Our target is the flagellar secretion chaperone FliS: MTMNNPYQTYRNNAILTATKEELTLMLYDGALKFCNQSIRALEDKNFELAHQLNMRVQDIIQEFQLSLDDQYEISGSLALLYDYLLRRTIEGNIQKSIEIMEEVRELLKELRDTWKEAMQLAKKKPVAQVVNE

We start from this nanobody, numbered sequentially along its chain: EVQLVESGGGLVQPGGSLRLSCAASGFTTDGYVDSWVRQAPGKGLEWVATILSLLEYIDYVDSVKGRFTISRDNAKKSLYLQMNSLRAEDTAVYYCARGGFLSDPGFYRGQGTLVTVSS

Structure prediction before any mutation:
């Protein structure tokens, strides 16, 4: 019989010390979780729960929009993508559309994977942050 | 301009209850990692509880699980700690702390409120 790990509390403390990059990854993972749960709620015809979970996804996307740094050219492309994501997430909620929410999930997954790769590259060359586009 | 102000501390008997409040002002977003930490007389800071609203995440240090409840009222911009079944070892200055986030990377902590659990 496996007991719960008594060190679970230390994982929670790590949230207080997480870097901005680690928090961003946690937010992508959270958005994917809520999106998956919203899709399952739609499949179960639990539309109130699907709505509440969809709102969590919208809140996370809005935090990404607020955090964009306008000084970088790539931020313009990300701004457009986050705007599209938000509009599709809202539309999926209005229509109660599993298909739209599956599109949102796939885009979030691509962003999360890209962010994770960028984090790993930045660890190898932390001084070369402000180079070409 | 950015401020966290704790209140609700006081003297209480063992087994009693208190509710701590933390009022936040000057912040531009609702997406923060909020915590309660405490410092017992002559001791270092101890993490007590954390809530991350965007992820609906709550956790506590083992010594307070089942006795303390962290909560947040986003409309009032307030963080709370409901403390029940208080013990002498809960005596401390309690601080609310707000961790930086993507749109506001700062770290903030209030002045603290004293909780004394004594007969």
């Amino acid at each position: 019989m496996t007991m719960n790990n008594p060190y679970q509390t230390y994982r929670n403390n790590a949230i207080l010390t997480a870097t901005k990059e680690e928090l961003t990854l946690m937010l992508y993972d959270g958005a994917l979780k809520f999106c998956n749960q919203s899709i399952r709620a739609l499949e179960d015809k639990n539309f109130e729960l699907a709505h509440q979970l969809n709102m969590r996804v919208q809140d996370i996307i809005q935090e990404f929009q607020l955090s964009l740094d306008d000084q970088y050219e790539i931020s313009g492309s990300l701004a457009l993508l986050y705007d599209y994501l938000l509009r599709r997430t809202i539309e999926g909620n209005i229509q109660k559309s599993i298909e739209i929410m599956e599109e949102v999930r796939e885009l979030l997954k691509e962003l999360r994977d890209t962010w994770k790769e960028a984090m790993q590259l930045a660890k190898k060359k932390p001084v070369a942050q402000v180079v070409n586009e | 301009e950015v401020q966290l102000v704790e209140s609700g501390g006081g003297l209480v008997q063992p087994g009693g209850s208190l509710r701590l409040s933390c009022a936040a002002s000057g912040f531009t977003t609702d997406g923060y990692v909020d915590s309660w930490v405490r410092q017992a007389p002559g001791k270092g800071l101890e993490w007590v509880a954390t809530i991350l609203s965007l992820l609906e995440y709550i956790d506590y240090v083992d010594s307070v699980k089942g006795r303390f409840t962290i909560s947040r009222d986003n409309a009032k911009k307030s963080l709370y700690l409901q403390m029940n079944s208080l013990r002498a070892e809960d005596t401390a200055v309690y601080y609310c702390a707000r961790g930086g986030f993507l749109s506001d990377p700062g770290f903030y902590r209030g002045q603290g409120t004293l909780v004394t659990v004594s007969s």

Every structure and outcome we discuss is computed rather than measured, with each design judged at its predicted interface.

## Candidate 1: G31N and L55I

We begin with G31N in CDR1 and L55I in CDR2. The binder's Gly31 only grazes target Glu63, while its Leu55 rests against target Met26 and Leu27. When we assess binding, this variant is predicted to bind more strongly than the start, so it becomes the current lead.

The pose shifts. The new Asn31 lies against target Glu63 and hydrogen-bonds to it, and Ile55 stays on target Leu27. An amide suits a carboxylate partner, but either replacement could be responsible.

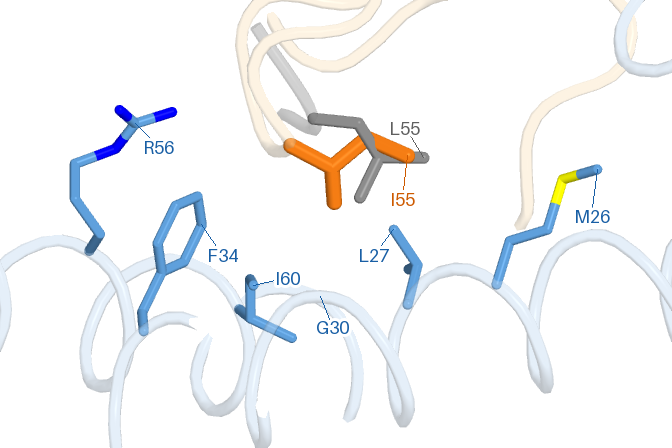
Here is L55I near target Met26, Leu27 and Gly30, with the old side chain gray, the new one orange and target residues blue. Only one of the repeated predictions is pictured each time, with dashes for its possible hydrogen bonds; a bond that most other predictions lack is treated as absent in the text.

## Candidate 2: E56D and G99R

Next come E56D in CDR2 and G99R in CDR3. Binder Glu56 touches target Phe34 and forms a salt bridge with target Arg56; binder Gly99 has no consistent partner. Predicted affinity stands above that of the current lead, and we keep both.

The shorter Asp56 preserves those contacts, while Arg99 meets target Leu16 and hydrogen-bonds to the backbone of Ile15, Leu16 and Ala18. Arginine plausibly suits the carbonyls where this helix gives way to a loop, though this pair alone cannot assign the credit.

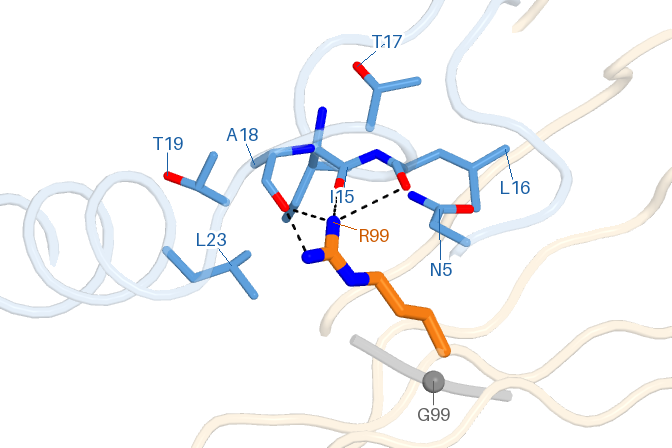
We see G99R beside target Ile15, Leu16 and Ala18.

## Candidate 3: R99W

Now R99W exchanges that backbone-bonding arginine for tryptophan. The likely effect, as computed, is that binding gets much weaker, so Arg99 stays.

Tryptophan still touches target Leu16, but the hydrogen bonds vanish. Contacts around target Tyr10 rearrange, and others with Tyr7 and Asn12 are lost. Bulk appears to be no substitute for arginine's flexible reach and hydrogen-bond donors.

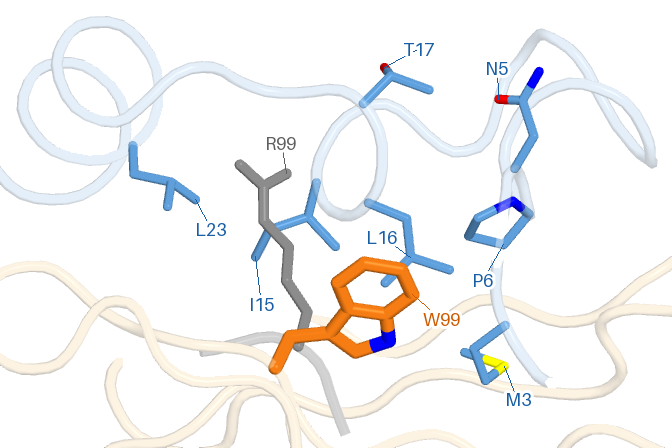
This is R99W with target Ile15, Leu16 and Thr17.

## Candidate 4: I55W

With I55W we return to CDR2, where the isoleucine now nestles against target Met26, Leu27 and Gly30 and makes a backbone hydrogen bond to Lys33. Swapping in tryptophan is predicted to leave a far weaker binder, and we retain Ile55.

The variant cannot be placed reliably on the target, so we have no new contacts to interpret. Perhaps the space over target Gly30 is too small for an indole ring.

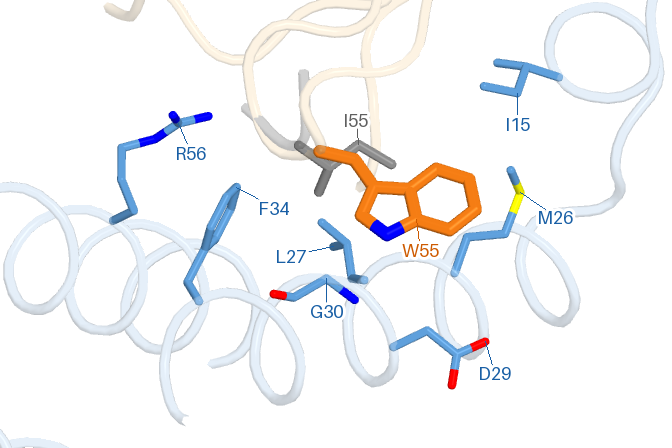
Target Met26, Leu27 and Gly30 appear around I55W.

## Candidate 5: L102M

In CDR3, L102M changes a leucine that touches target Lys20, Leu23, Leu27, Phe64 and Ser67. When we apply it, the modelled hold on the target should persist about unchanged, and the current lead stands.

Methionine contacts target Leu27, Glu63 and Ser67 and makes a backbone hydrogen bond to Lys20. A similarly sized hydrophobic side chain seems to trade one set of contacts for another.

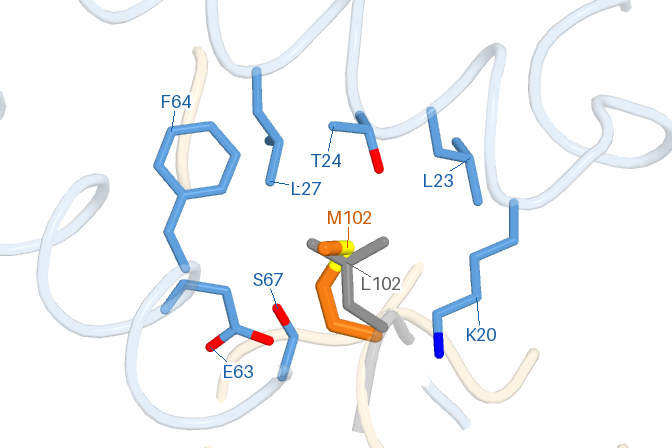
Here L102M sits among target Lys20, Leu27, Glu63 and Ser67.

## Candidate 6: L102R

L102R puts a charge on the same site, where leucine meets target Leu23, Leu27 and Phe64. Assessed for binding, this variant is predicted to do about as well as the current lead. We keep Leu102.

The pose shifts, and arginine lies against target Leu66. Binder Ile55 picks up target Ile60, while contacts with target Tyr7, Tyr10 and Asn13 drop away. The complex may accommodate the charge by moving.

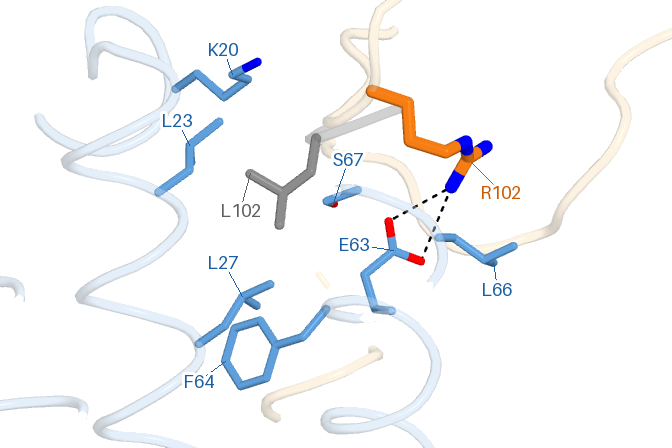
We view L102R with target Leu27, Glu63 and Leu66.

## Candidate 7: A97W

At the base of CDR3, A97W enlarges an alanine that touches target Tyr7. Computed affinity stands roughly level with the current lead's, so the alanine remains.

Tryptophan spreads across target Pro6, Tyr7 and Tyr10, but binder Arg99 loses its packing against target Leu16. The gain and loss may cancel.

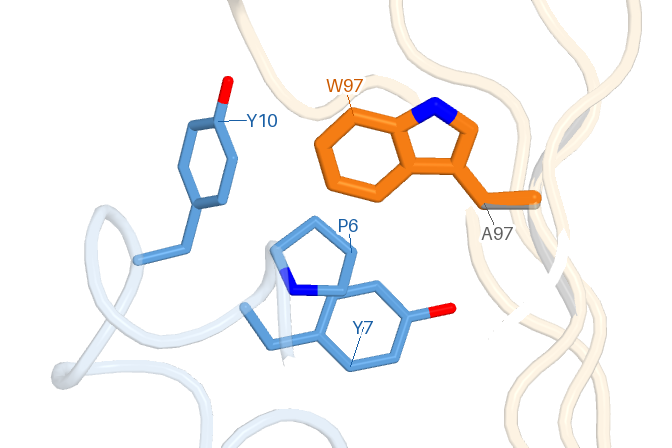
A97W is shown beside target Pro6, Tyr7 and Tyr10.

## Candidate 8: Y57K

Consider Y57K in CDR2. The tyrosine hydrogen-bonds to target Asn13 and leans on Ile15 and Met26. The expected effect is that binding gets stronger, and Lys57 joins the current lead.

Lysine retains target Ile15 and Met26, presumably through its hydrocarbon stem, without the hydrogen bond. Binder Ile55 gains target Ile60, and binder Asp56 leaves target Phe34. A slimmer residue may let the loop settle better, though the contacts offer no clear explanation.

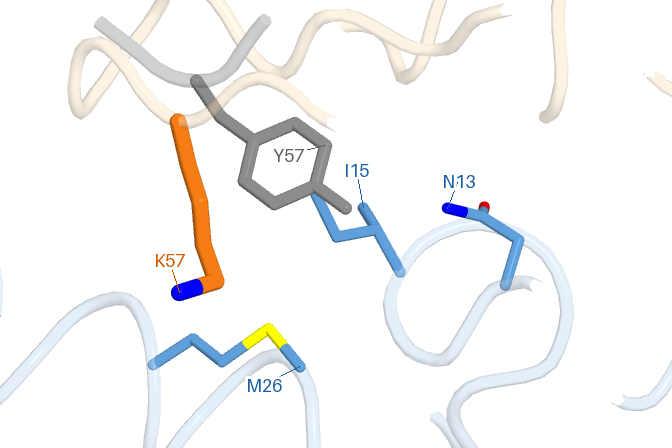
Here we have Y57K with target Asn13, Ile15 and Met26.

## Candidate 9: S53N and R99G

We now pair S53N in CDR2 with R99G in CDR3. The serine makes a backbone hydrogen bond to target Arg56, and the arginine bonds to the backbone of target Ile15, Leu16 and Ala18. Swapping in both is predicted to leave a weaker binder, so neither is kept.

Asparagine preserves the bond to target Arg56, but glycine merely brushes target Tyr7, and binder Thr50 loses its bond to target Asn13. The missing arginine is the likelier cause, although it is not isolated here.

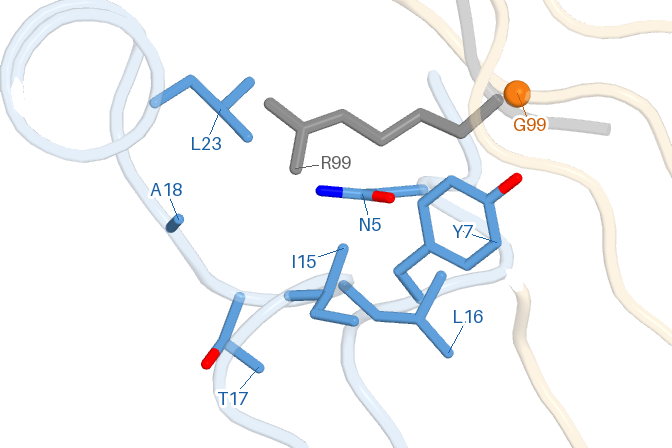
This view shows R99G near target Tyr7, Ile15, Leu16 and Ala18.

## Candidate 10: D56I

D56I puts a hydrophobic residue in place of the CDR2 aspartate that pairs with target Arg56. Once it is applied, the modelled grip should weaken, and we stay with Asp56.

Isoleucine touches target Phe34 and Arg56, but the salt bridge is gone, as is binder Leu54's backbone hydrogen bond to that arginine. Charge apparently matters more here than added packing.

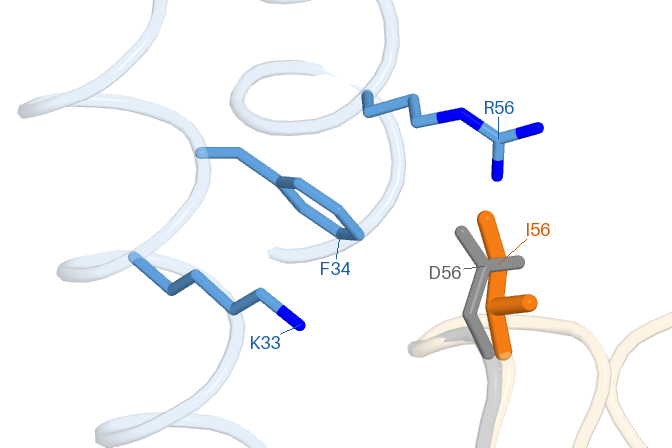
Target Lys33, Phe34 and Arg56 accompany D56I.

## Candidate 11: L54P

Nearby in CDR2, L54P replaces a leucine that contacts target Leu27, Asp59, Ile60 and Glu63 and makes a backbone hydrogen bond to target Arg56. On assessment, the variant is predicted to bind less strongly than the current lead, so Leu54 stays.

Proline keeps only target Leu27 and the hydrogen bond. Binder Leu52 gains target Leu23 and Met26, while binder Thr50 loses its bond to target Asn13. The compact ring probably cannot span the helical surface that leucine covers.

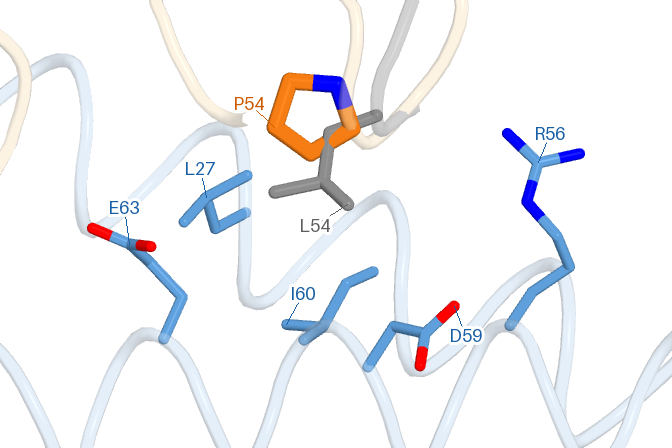
We see L54P with target Leu27, Asp59, Ile60 and Glu63.

## Candidate 12: R99S and L102S

R99S and L102S both shorten CDR3 side chains. The arginine holds the target backbone around Leu16, and the leucine now touches target Lys20 and Ser67. Predicted affinity falls below that of the current lead, and we carry neither forward.

Binder Ser99 finds no lasting partner, and Ser102 only skims target Lys20 and Ser67, although binder Thr50 gains target Leu16. Serine seems short of reach, but we cannot apportion the loss.

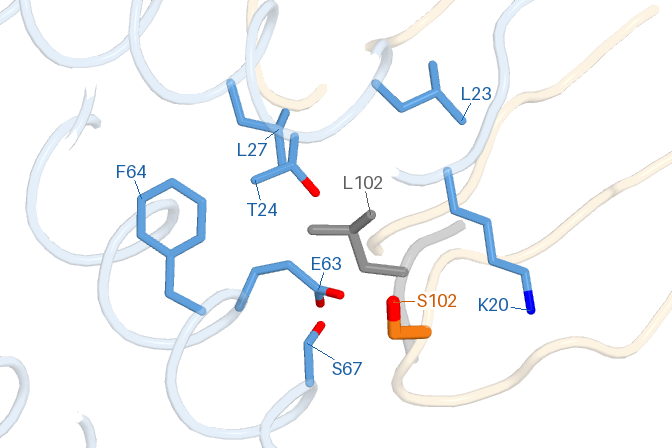
L102S appears here with target Lys20, Leu27 and Ser67.

## Candidate 13: T50N and Y108I

Take T50N in CDR2 together with Y108I in CDR3. The threonine hydrogen-bonds to target Asn13 and touches Ile15; the tyrosine grazes target Met1 and Thr2. The predicted effect is that binding gets much weaker, and both are set aside.

Asparagine keeps the hydrogen bond but loses target Ile15. Isoleucine makes no stable contact, and neighbouring binder Phe107 loses target Pro6. Either loss of packing might contribute, but these modest changes do not fully explain so large a drop.

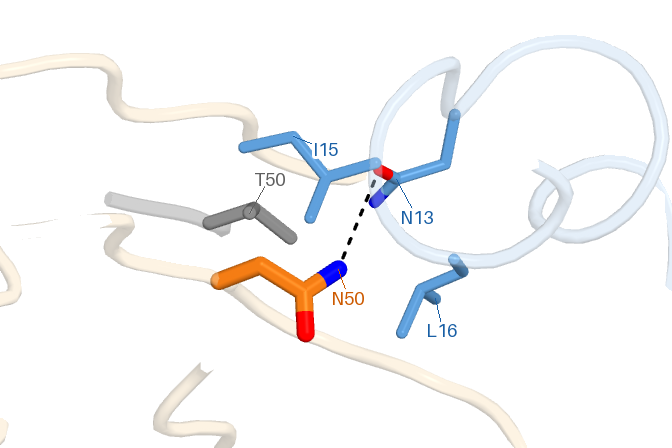
This is T50N alongside target Asn13, Ile15 and Leu16.

## Candidate 14: R99S

Here R99S comes alone, replacing the arginine bonded to the backbone of target Ile15, Leu16 and Ala18. The swap is expected to leave a weaker binder, so we keep Arg99.

Serine makes only glancing contact with target Asn5 and Leu16. Both small and bulky substitutes lose the backbone hydrogen bonds, which suggests those bonds are arginine's main contribution.

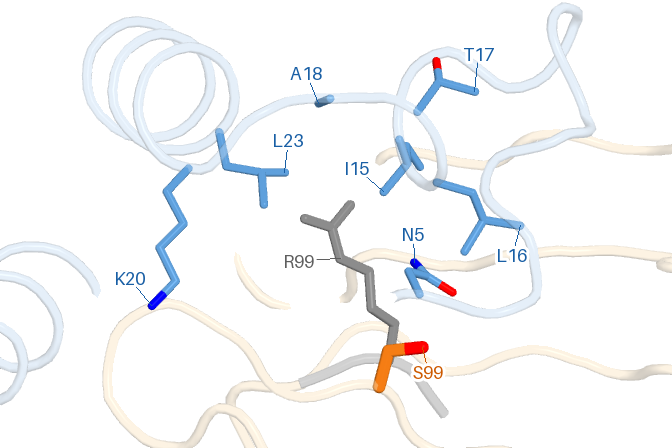
Here R99S is drawn with target Asn5, Ile15, Leu16 and Ala18.

## Candidate 15: S53M

S53M alters the CDR2 serine that makes a backbone hydrogen bond to target Arg56. With it applied, computed binding should remain about the same, and the current lead is unchanged.

Methionine makes the same bond, while binder Lys57 loses target Met26. Serine, asparagine and methionine all preserve this bond, so the side chain probably matters little to it.

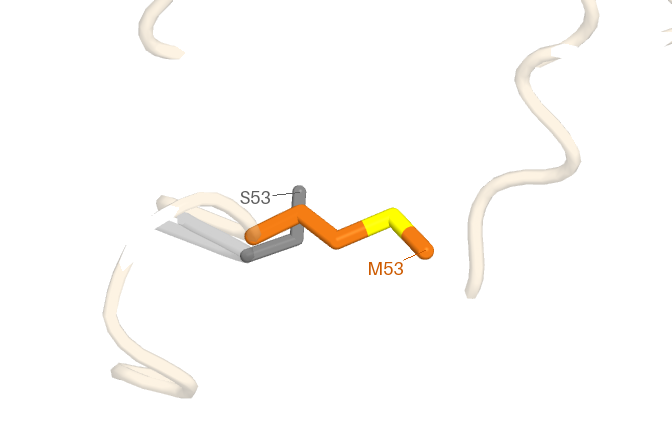
We see S53M, with no target residue near enough to be drawn.

## Candidate 16: F101L

In CDR3, F101L replaces a phenylalanine lying against target Leu23, Leu27 and Glu63. When we assess this variant, it is predicted to bind more strongly than the current lead, and we adopt it.

Leucine keeps target Leu23 and Glu63 but gives up Leu27. Binder Leu102 gains target Thr24, while binder Thr50 loses its bond to target Asn13. The smaller hydrophobic residue may let its neighbour fit more closely against the helix.

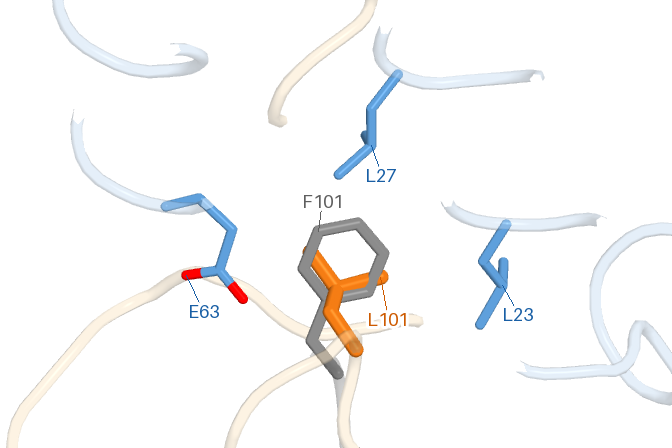
F101L is shown with target Leu23, Leu27 and Glu63.

## Candidate 17: S35L

S35L enlarges a CDR1 serine that scarcely reaches target Leu16. Modelled affinity stands about level with the current lead's, so Ser35 remains.

Leucine contacts target Tyr10 and Leu16, and binder Thr50 also gains Leu16, but binder Thr50 and Leu52 both lose target Ile15. Packing seems to be redistributed with little net benefit.

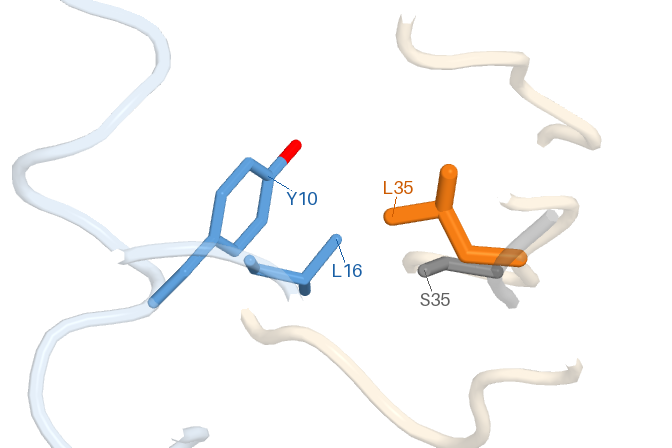
Here is S35L beside target Tyr10 and Leu16.

## What FliS wants from a binder

Candidate 16 ranks best overall. It carries G31N, L55I, E56D, Y57K, G99R and F101L, has a confidently modelled interface, and is predicted to bind far better than the start.

Its sequence is: EVQLVESGGGLVQPGGSLRLSCAASGFTTDNYVDSWVRQAPGKGLEWVATILSLIDKIDYVDSVKGRFTISRDNAKKSLYLQMNSLRAEDTAVYYCARRGLLSDPGFYRGQGTLVTVSS

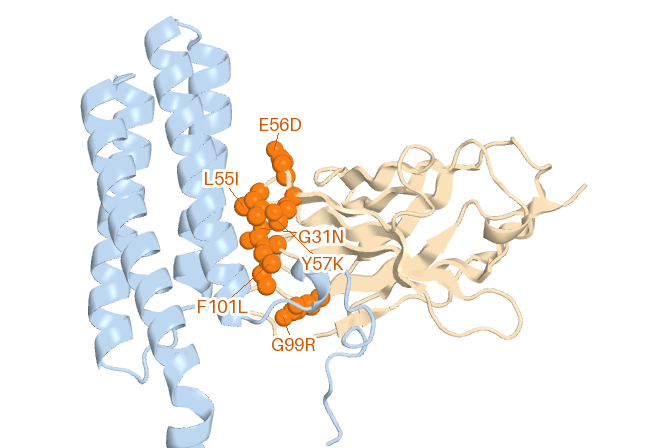
The whole final complex shows the target in pale blue and the binder in pale orange, with side chains that differ from the start as orange spheres.

So what do the predictions favor? Against the target's helices, they favor medium-sized aliphatic side chains: binder Leu54 and Ile55 over target Leu27 and Ile60, and binder Leu101 on target Leu23. Toward the target's N-terminus, the best design sets its Val33, Thr50, Leu52 and Lys57 around target Ile15, with framework Trp47 on target Tyr10 and Leu16, and CDR3 Phe107 on target Pro6 and Tyr7.

They also favor matched polar partners: arginine at binder position 99 for the target backbone at Leu16 and Ala18, and an acid at binder position 56 for target Arg56. Binder Asn31 suits target Glu63, though its benefit is never isolated. Binder positions 35, 53, 97 and 102 tolerate the single replacements tried, without clear gain.

The predictions steer us away from tryptophan at binder position 55, proline at 54, and T50N combined with Y108I, and from trading the salt bridge at 56 or the hydrogen bonds at 99 for hydrophobic bulk.